# Designing a minibinder for a phage RecA-dependent nuclease

The target is a phage RecA-dependent nuclease from Burkholderiales, possibly a single domain of it.

Target sequence: MTRAESAYLGKVARLGCACCQLLGVGEEDTPVEIHHIREGQGMAQRAPHWLAVPLCVPCHRGDRGVHGDRSILRQLKCTELELLSWVISRTQS

Starting binder: DLARRFRRALKEAKDEAEVKRVARAFLNDLFRQIAKAAGESYEDVYRDLPKEDARIVEAIIRQWRRRRR

This is the structural model for those sequences.
Amino acid sequence: MTRAESAYLGKVARLGCACCQLLGVGEEDTPVEIHHIREGQGMAQRAPHWLAVPLCVPCHRGDRGVHGDRSILRQLKCTELELLSWVISRTQS
Amino acid sequence: DLARRFRRALKEAKDEAEVKRVARAFLNDLFRQIAKAAGESYEDVYRDLPKEDARIVEAIIRQWRRRRR
């Protein structure tokens, strides 16, 4: 992982959980994990670090999270790509 | 914003050729915004993405087909 990628992922992580923010819930200090977008990926493949979103443990690996039954995305009525677009827009402000 | 324009353009798309054009425009803009956020050139960011670009476009087309029902 390059310095540029590492710096970028640090900026992304400091935004906090994207899903919680879109839902208007959660605490500001909740730790996040970096989720690489699964859209367009095959089994056992991972997207480049550029295609990453910050998610708290429940939204990332929880039963309803993106690695669970993905109902969090249905609740938000968005795709992972739309979630990524939202994240990127936050880095611009 | 980018996501809103993308969602609207997909809803108005009438065939797969239109969906493909919309998807490519969205991804081009998205990758340029990522490059800006990272302080990198678009070319350096895209160097890592050619396979992902193609796969994501196909996923968008597949998802559009499902939503037409």
């Amino acid at each position: 992982m390059t310095r540029a990628e590492s710096a970028y992922l640090g900026k992304v992580a400091r935004l906090g959980c994207a899903c919680c923010q879109l839902l208007g819930v959660g605490e500001e200090d909740t730790p996040v994990e970096i989720h690489h977008i699964r859209e367009g990926q095959g089994m056992a493949q991972r997207a480049p670090h550029w295609l990453a979103v910050p998610l708290c443990v429940p939204c990332h690996r929880g039963d309803r999270g993106v690695h669970g039954d993905r109902s969090i995305l249905r609740q938000l009525k968005c795709t992972e790509l739309e979630l990524l677009s939202w994240v990127i827009s936050r880095t611009q402000s | 914003d980018l996501a809103r324009r993308f969602r609207r353009a997909l809803k108005e798309a009438k065939d797969e050729a239109e969906v493909k054009r919309v998807a490519r425009a969205f991804l081009n803009d998205l990758f340029r915004q990522i490059a800006k956020a990272a302080g990198e050139s678009y070319e350096d960011v895209y160097r890592d993405l050619p396979k992902e670009d193609a796969r994501i476009v196909e996923a968008i087309i597949r998802q559009w087909r499902r939503r037409r029902r």

All structures and outcomes described here are computed predictions, not laboratory measurements.

## Arg7 to Asp

What happens when Arg7, in the binder's first helix, becomes Asp? The result is a predicted loss. Arginine forms a salt bridge with target Glu82, whereas aspartate sets one negative charge beside another, probably turning attraction into repulsion. The starting design remains the running best.

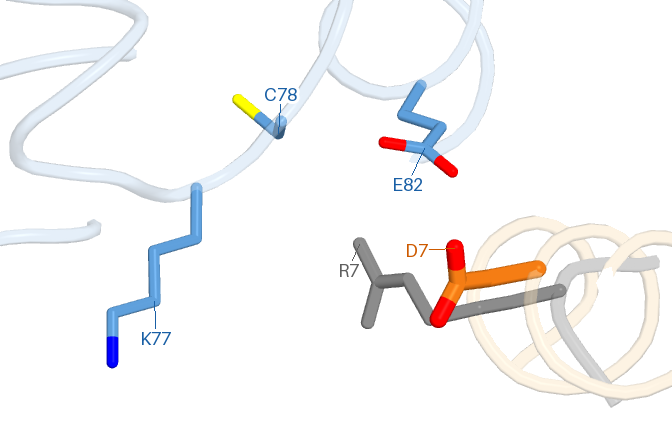
Arg7 to Asp, with the old side chain gray, the new one orange and target Lys77, Cys78 and Glu82 blue. Only one of the repeated predictions is pictured each time, with dashes for its possible hydrogen bonds; the description keeps to bonds found in a majority of the models.

## Val45 to Tyr

How does Tyr fare in place of Val45, in the binder's third helix? It is predicted to be severely damaging. Valine rests against target Trp50, while the variant cannot be placed reliably on the target. The larger ring may not fit, though there are no dependable contacts to confirm this.

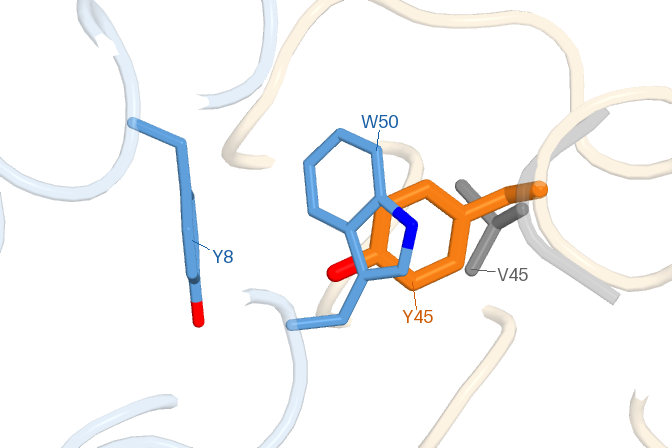
Val45 to Tyr near target Tyr8 and Trp50, with the variant overlaid on the earlier pose.

## Val45 to His and Asp48 to Leu

What follows from pairing Val45 to His with Asp48 to Leu in the third helix? Together they give a predicted loss. Valine's contact with target Trp50 goes, as does aspartate's like-charge approach to target Glu5. The replacements only graze the target, His45 at Met43 and Arg46, Leu48 at Gly40 and Met43. The binder shifts, gaining contact with target Leu81 and Glu82 but losing contacts with Tyr8 and Lys11. Neither mutation can be blamed alone.

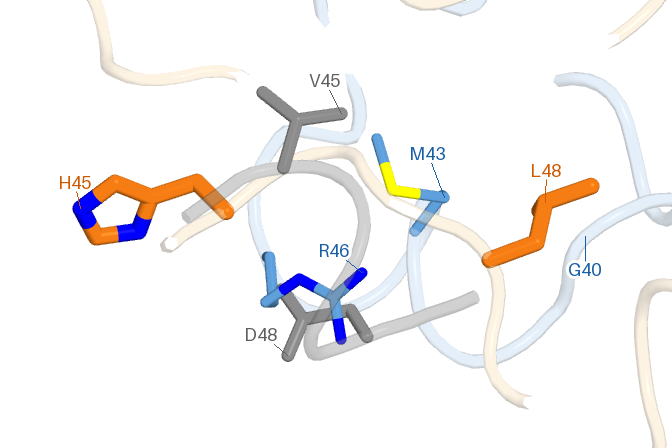
Val45 to His and Asp48 to Leu near target Gly40, Met43 and Arg46, with the old binder overlaid on the new pose.

## Ala3 to Leu

What does changing Ala3 to Leu do in the first helix? It brings a large predicted gain. Alanine offers a backbone hydrogen bond to target Ser85; leucine instead lies against both Glu82 and Ser85, probably covering surface that a methyl group cannot reach. Binder Phe26, Gln33 and Ala37 also gain packing with target Leu81, Gln92 and Thr91, respectively. This variant becomes the running best.

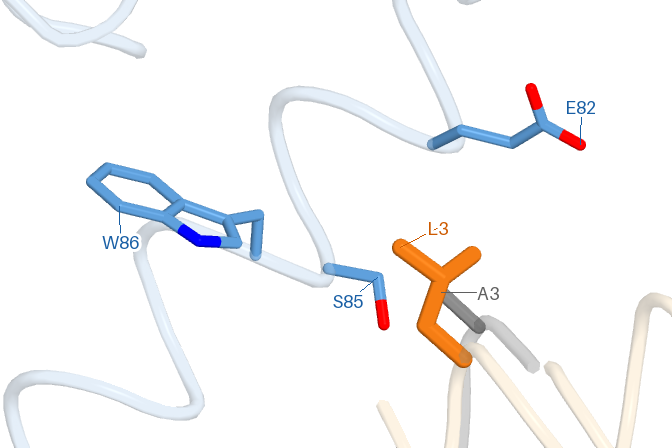
Ala3 to Leu beside target Glu82, Ser85 and Trp86.

## Asp48 to Gln

With Leu3 in place, what comes of changing binder Asp48 to Gln? A large loss is predicted. In the running best, aspartate sits near target Glu5, touches Pro48 and hydrogen-bonds to Trp50. Glutamine removes the like-charge pairing and still bonds to Trp50, so local contacts explain little. Elsewhere, some contacts form, but binder Leu3 leaves target Ser85 and binder Ala37 leaves Thr91.

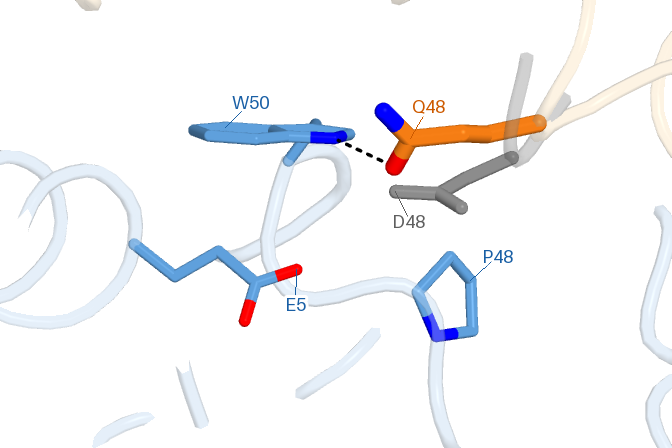
Asp48 to Gln near target Glu5, Pro48 and Trp50.

## Ala38 to Ile

How is Ile received in place of Ala38, in the binder's second helix? It is predicted to be highly damaging. Both residues meet target Tyr8 and Trp50, but the variant loses binder Asp48's hydrogen bond to Trp50 and binder Ala37's contact with Thr91. The space beside these aromatic rings may suit only a small side chain.

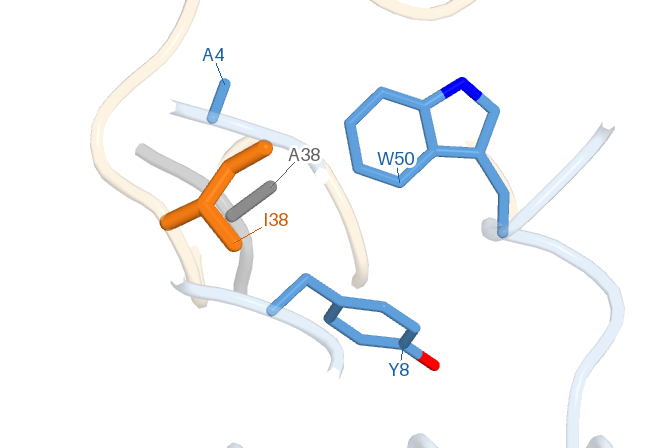
Ala38 to Ile beside target Ala4, Tyr8 and Trp50.

## Leu2 to Pro

What is the effect of turning binder Leu2 into Pro? It is predicted to be tolerated, with no clear change, so the running best keeps Leu2. Leucine only brushes target Ser85, and proline makes no lasting contact. Proline often fits at the start of a helix, which may explain the indifference.

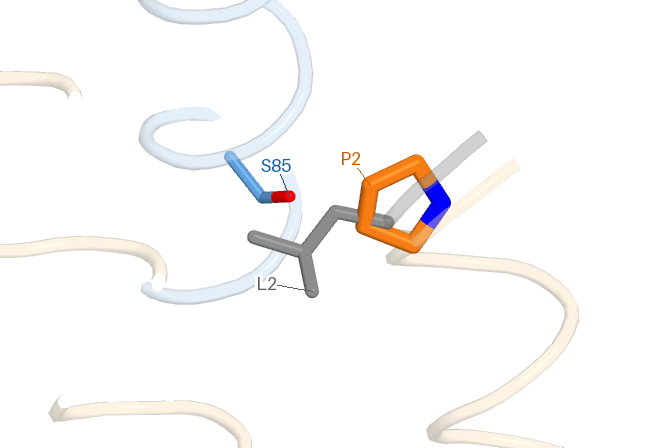
Leu2 to Pro near target Ser85.

## Glu52 to Lys

What happens when Glu52, in the third helix, becomes Lys? The charge reversal gives a large predicted loss. Glutamate nestles against target Pro48 and Leu51, whereas lysine only skims Pro48 and Arg46, whose positive charge may repel it. Binder Ile34 also loses target Tyr8, and binder Leu3 loses Ser85.

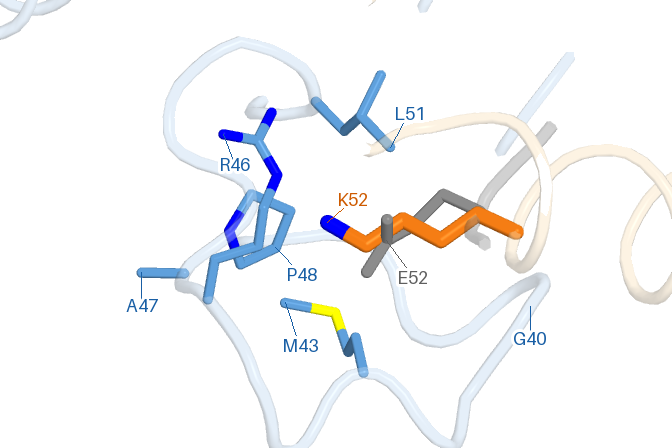
Glu52 to Lys near target Arg46, Pro48 and Leu51.

## Glu40 to Arg and Arg55 to Met

How does the binder respond to Glu40 to Arg, in a loop, together with Arg55 to Met, in the third helix? The pair is predicted to be very damaging. Arg40 keeps the contact with target Ala4, and Met55 keeps target Gly40 while adding Gln41. Binder Leu3 and Ala37 lose target Ser85 and Thr91, respectively, but the contacts do not reveal which mutation is responsible.

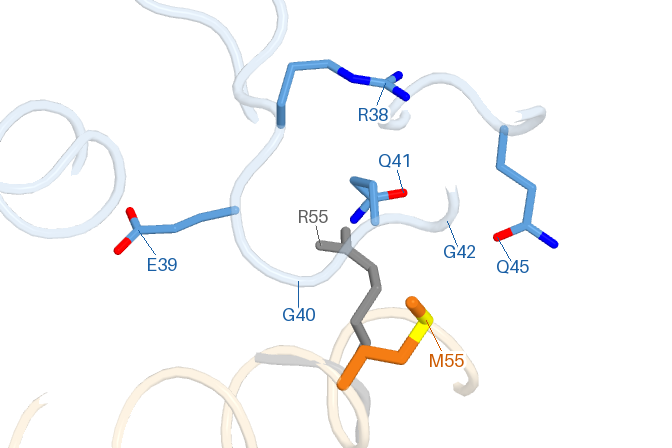
Arg55 to Met near target Glu39, Gly40 and Gln41.

## Ala38 to Asn and Arg55 to Tyr

What results from combining binder Ala38 to Asn with Arg55 to Tyr? The predicted loss is large. Alanine lies against target Tyr8 and Trp50, and arginine against Gly40, but the variant has no trustworthy bound arrangement. Crowding at position 38 would agree with the Ile variant, although Tyr55 could equally be at fault.

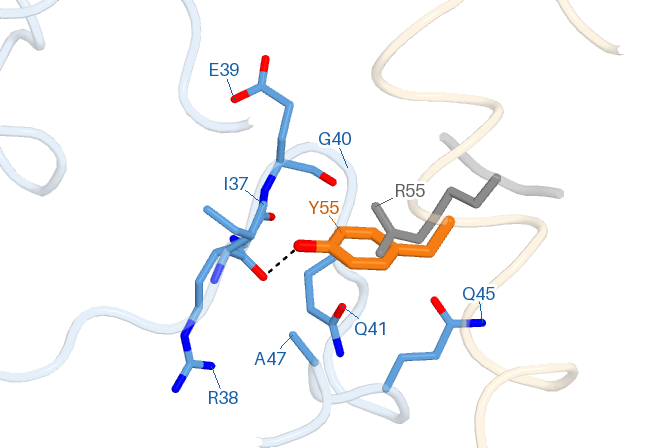
Arg55 to Tyr near target Glu39, Gly40 and Gln41.

## Leu3 to Ile

How does Ile compare with Leu at binder position 3? The swap is a predicted loss. Isoleucine keeps target Glu82 and Ser85 and even reaches Trp86, yet binder Gln33 and Ala37 lose their packing with target Gln92 and Thr91. Branching next to the backbone may seat the binder differently, suggesting that shape matters as well as hydrophobicity.

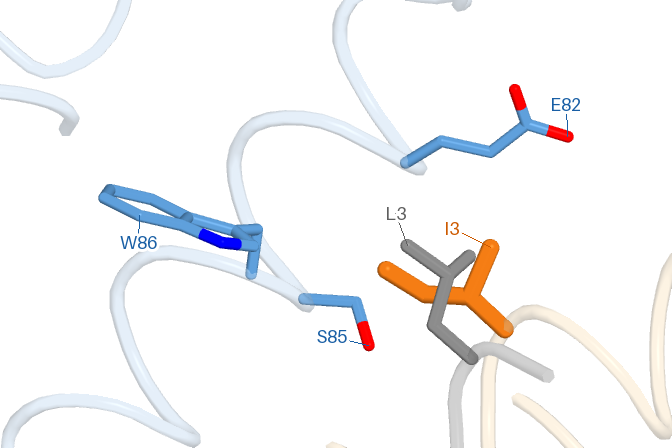
Leu3 to Ile beside target Glu82, Ser85 and Trp86.

## Ala37 to Ile and Gln63 to Arg

What do Ala37 to Ile, in the second helix, and Gln63 to Arg, in the third, do together? They are predicted to be advantageous. Ile37 retains alanine's contact with target Thr91 and backbone hydrogen bond to Lys11, and adds packing against Tyr8, Lys11, Ile88 and Gln92. Arg63 settles against target Thr79, which glutamine hardly reaches. Binder Gln33 gains target Ile88 but loses its backbone hydrogen bond to Gln92. Broader packing plausibly explains the gain, though neither mutation is tested alone. Both join Leu3 in the new running best.

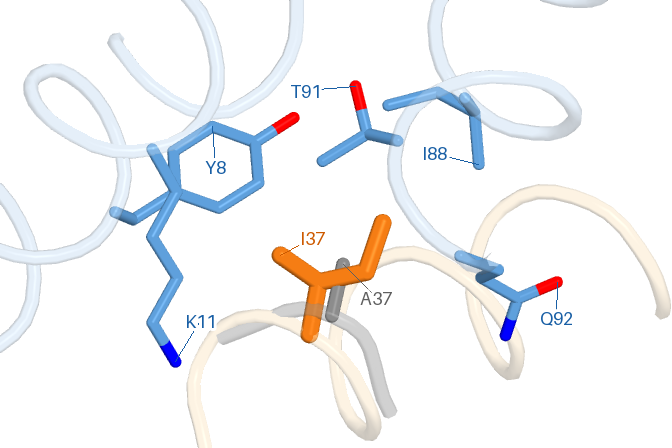
Ala37 to Ile among target Tyr8, Lys11, Ile88, Thr91 and Gln92.

## Ile60 to Val

What follows when Ile60, in the third helix, becomes Val? The prediction is essentially neutral, and Ile60 stays. The shorter valine nearly loses isoleucine's contact with target Leu81, but binder Phe6 now meets that residue and may compensate.

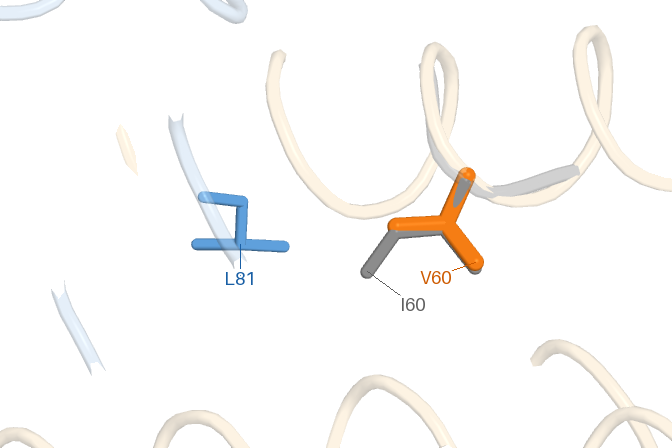
Ile60 to Val beside target Leu81.

## Asp48 to Gln alongside Ile37 and Arg63

How does binder Asp48 to Gln fare in the current running best? It again produces a large predicted loss. Glutamine keeps the hydrogen bond to target Trp50 and avoids the like charge at Glu5, but binder Leu3, Leu30 and Glu40 lose target Ser85, Leu84 and Ala4, respectively. Aspartate may help hold the overall alignment, although the contacts do not show how.

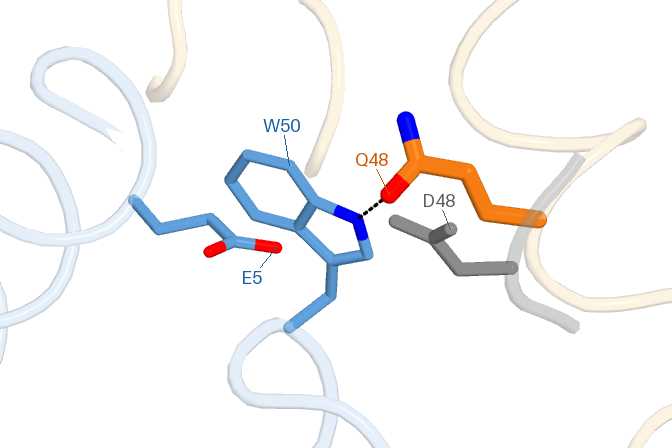
Asp48 to Gln near target Glu5 and Trp50.

## Glu40 to Lys

What does Lys do in place of Glu40 in the binder's loop? It is predicted to be damaging. The side chain moves from target Ala4 to Trp50, and binder Lys36 gains target Gln92. These contacts offer no clear cause, but the earlier Arg40 variant is also consistent with positive charge being unwelcome here.

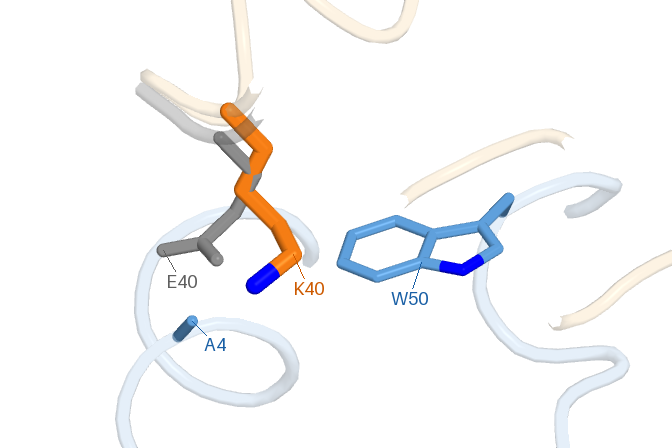
Glu40 to Lys near target Ala4 and Trp50.

## Glu18 to Gln

What comes of changing Glu18, in the binder's second helix, to Gln? Neither a gain nor a loss is predicted, probably because neither side chain makes sustained contact with the target. The running best keeps Glu18.

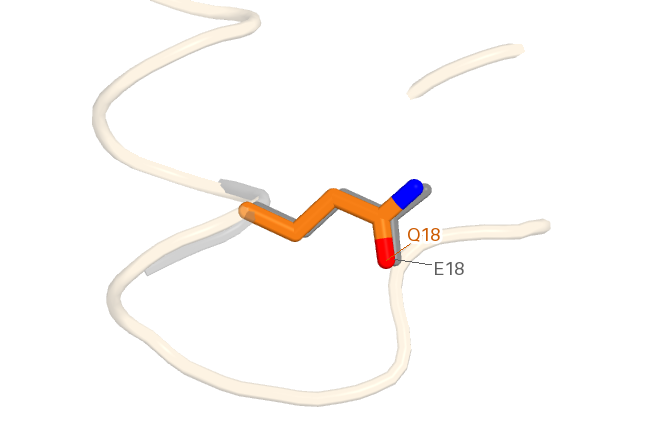
Glu18 to Gln, with no target residue close enough to be drawn.

## What this target wants from a binder

The best design overall carries Ala3 to Leu, Ala37 to Ile and Gln63 to Arg. It represents a large predicted gain over the start, and its interface is modelled with confidence.

Final binder: DLLRRFRRALKEAKDEAEVKRVARAFLNDLFRQIAKIAGESYEDVYRDLPKEDARIVEAIIRRWRRRRR

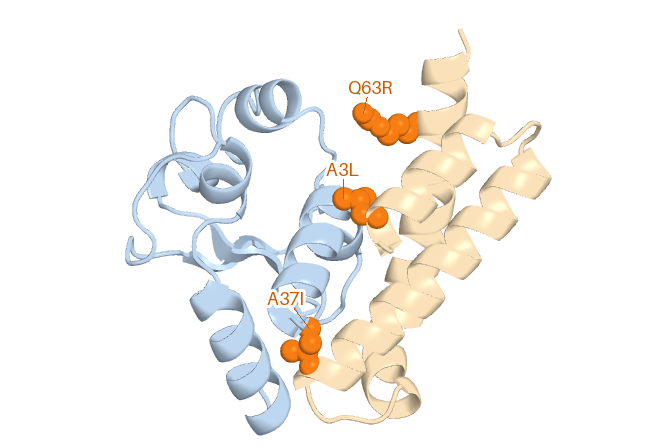
The whole final complex, with the target pale blue, the binder pale orange and the side chains that differ from the start as orange spheres.

The predictions favor hydrophobic coverage of the target helix running from Leu81 to Gln92. Binder position 3 prefers Leu to Ala or Ile, and Arg7 supplies a positive partner for target Glu82. Binder Phe26, Leu30, Ile34 and Ile56 contribute nonpolar packing, though none is varied here, and position 60 accepts Ile or Val. Binder Ile37, spanning target Tyr8 and Ile88, is favored together with Arg63 against target Thr79.

Around target Tyr8, Pro48, Trp50 and Leu51, the predictions favor the binder's existing residues: small Ala38, compact Val45, nonpolar Leu49 and acidic Asp48 and Glu52. They argue against bulk at binder positions 38 and 45, negative charge at 7, positive charge at 40 or 52, and replacing Asp48 merely because it lies near another acid. Keeping binder Arg55 is prudent, although its replacements appear only in pairs. Peripheral positions 2 and 18 are predicted to tolerate the changes tried.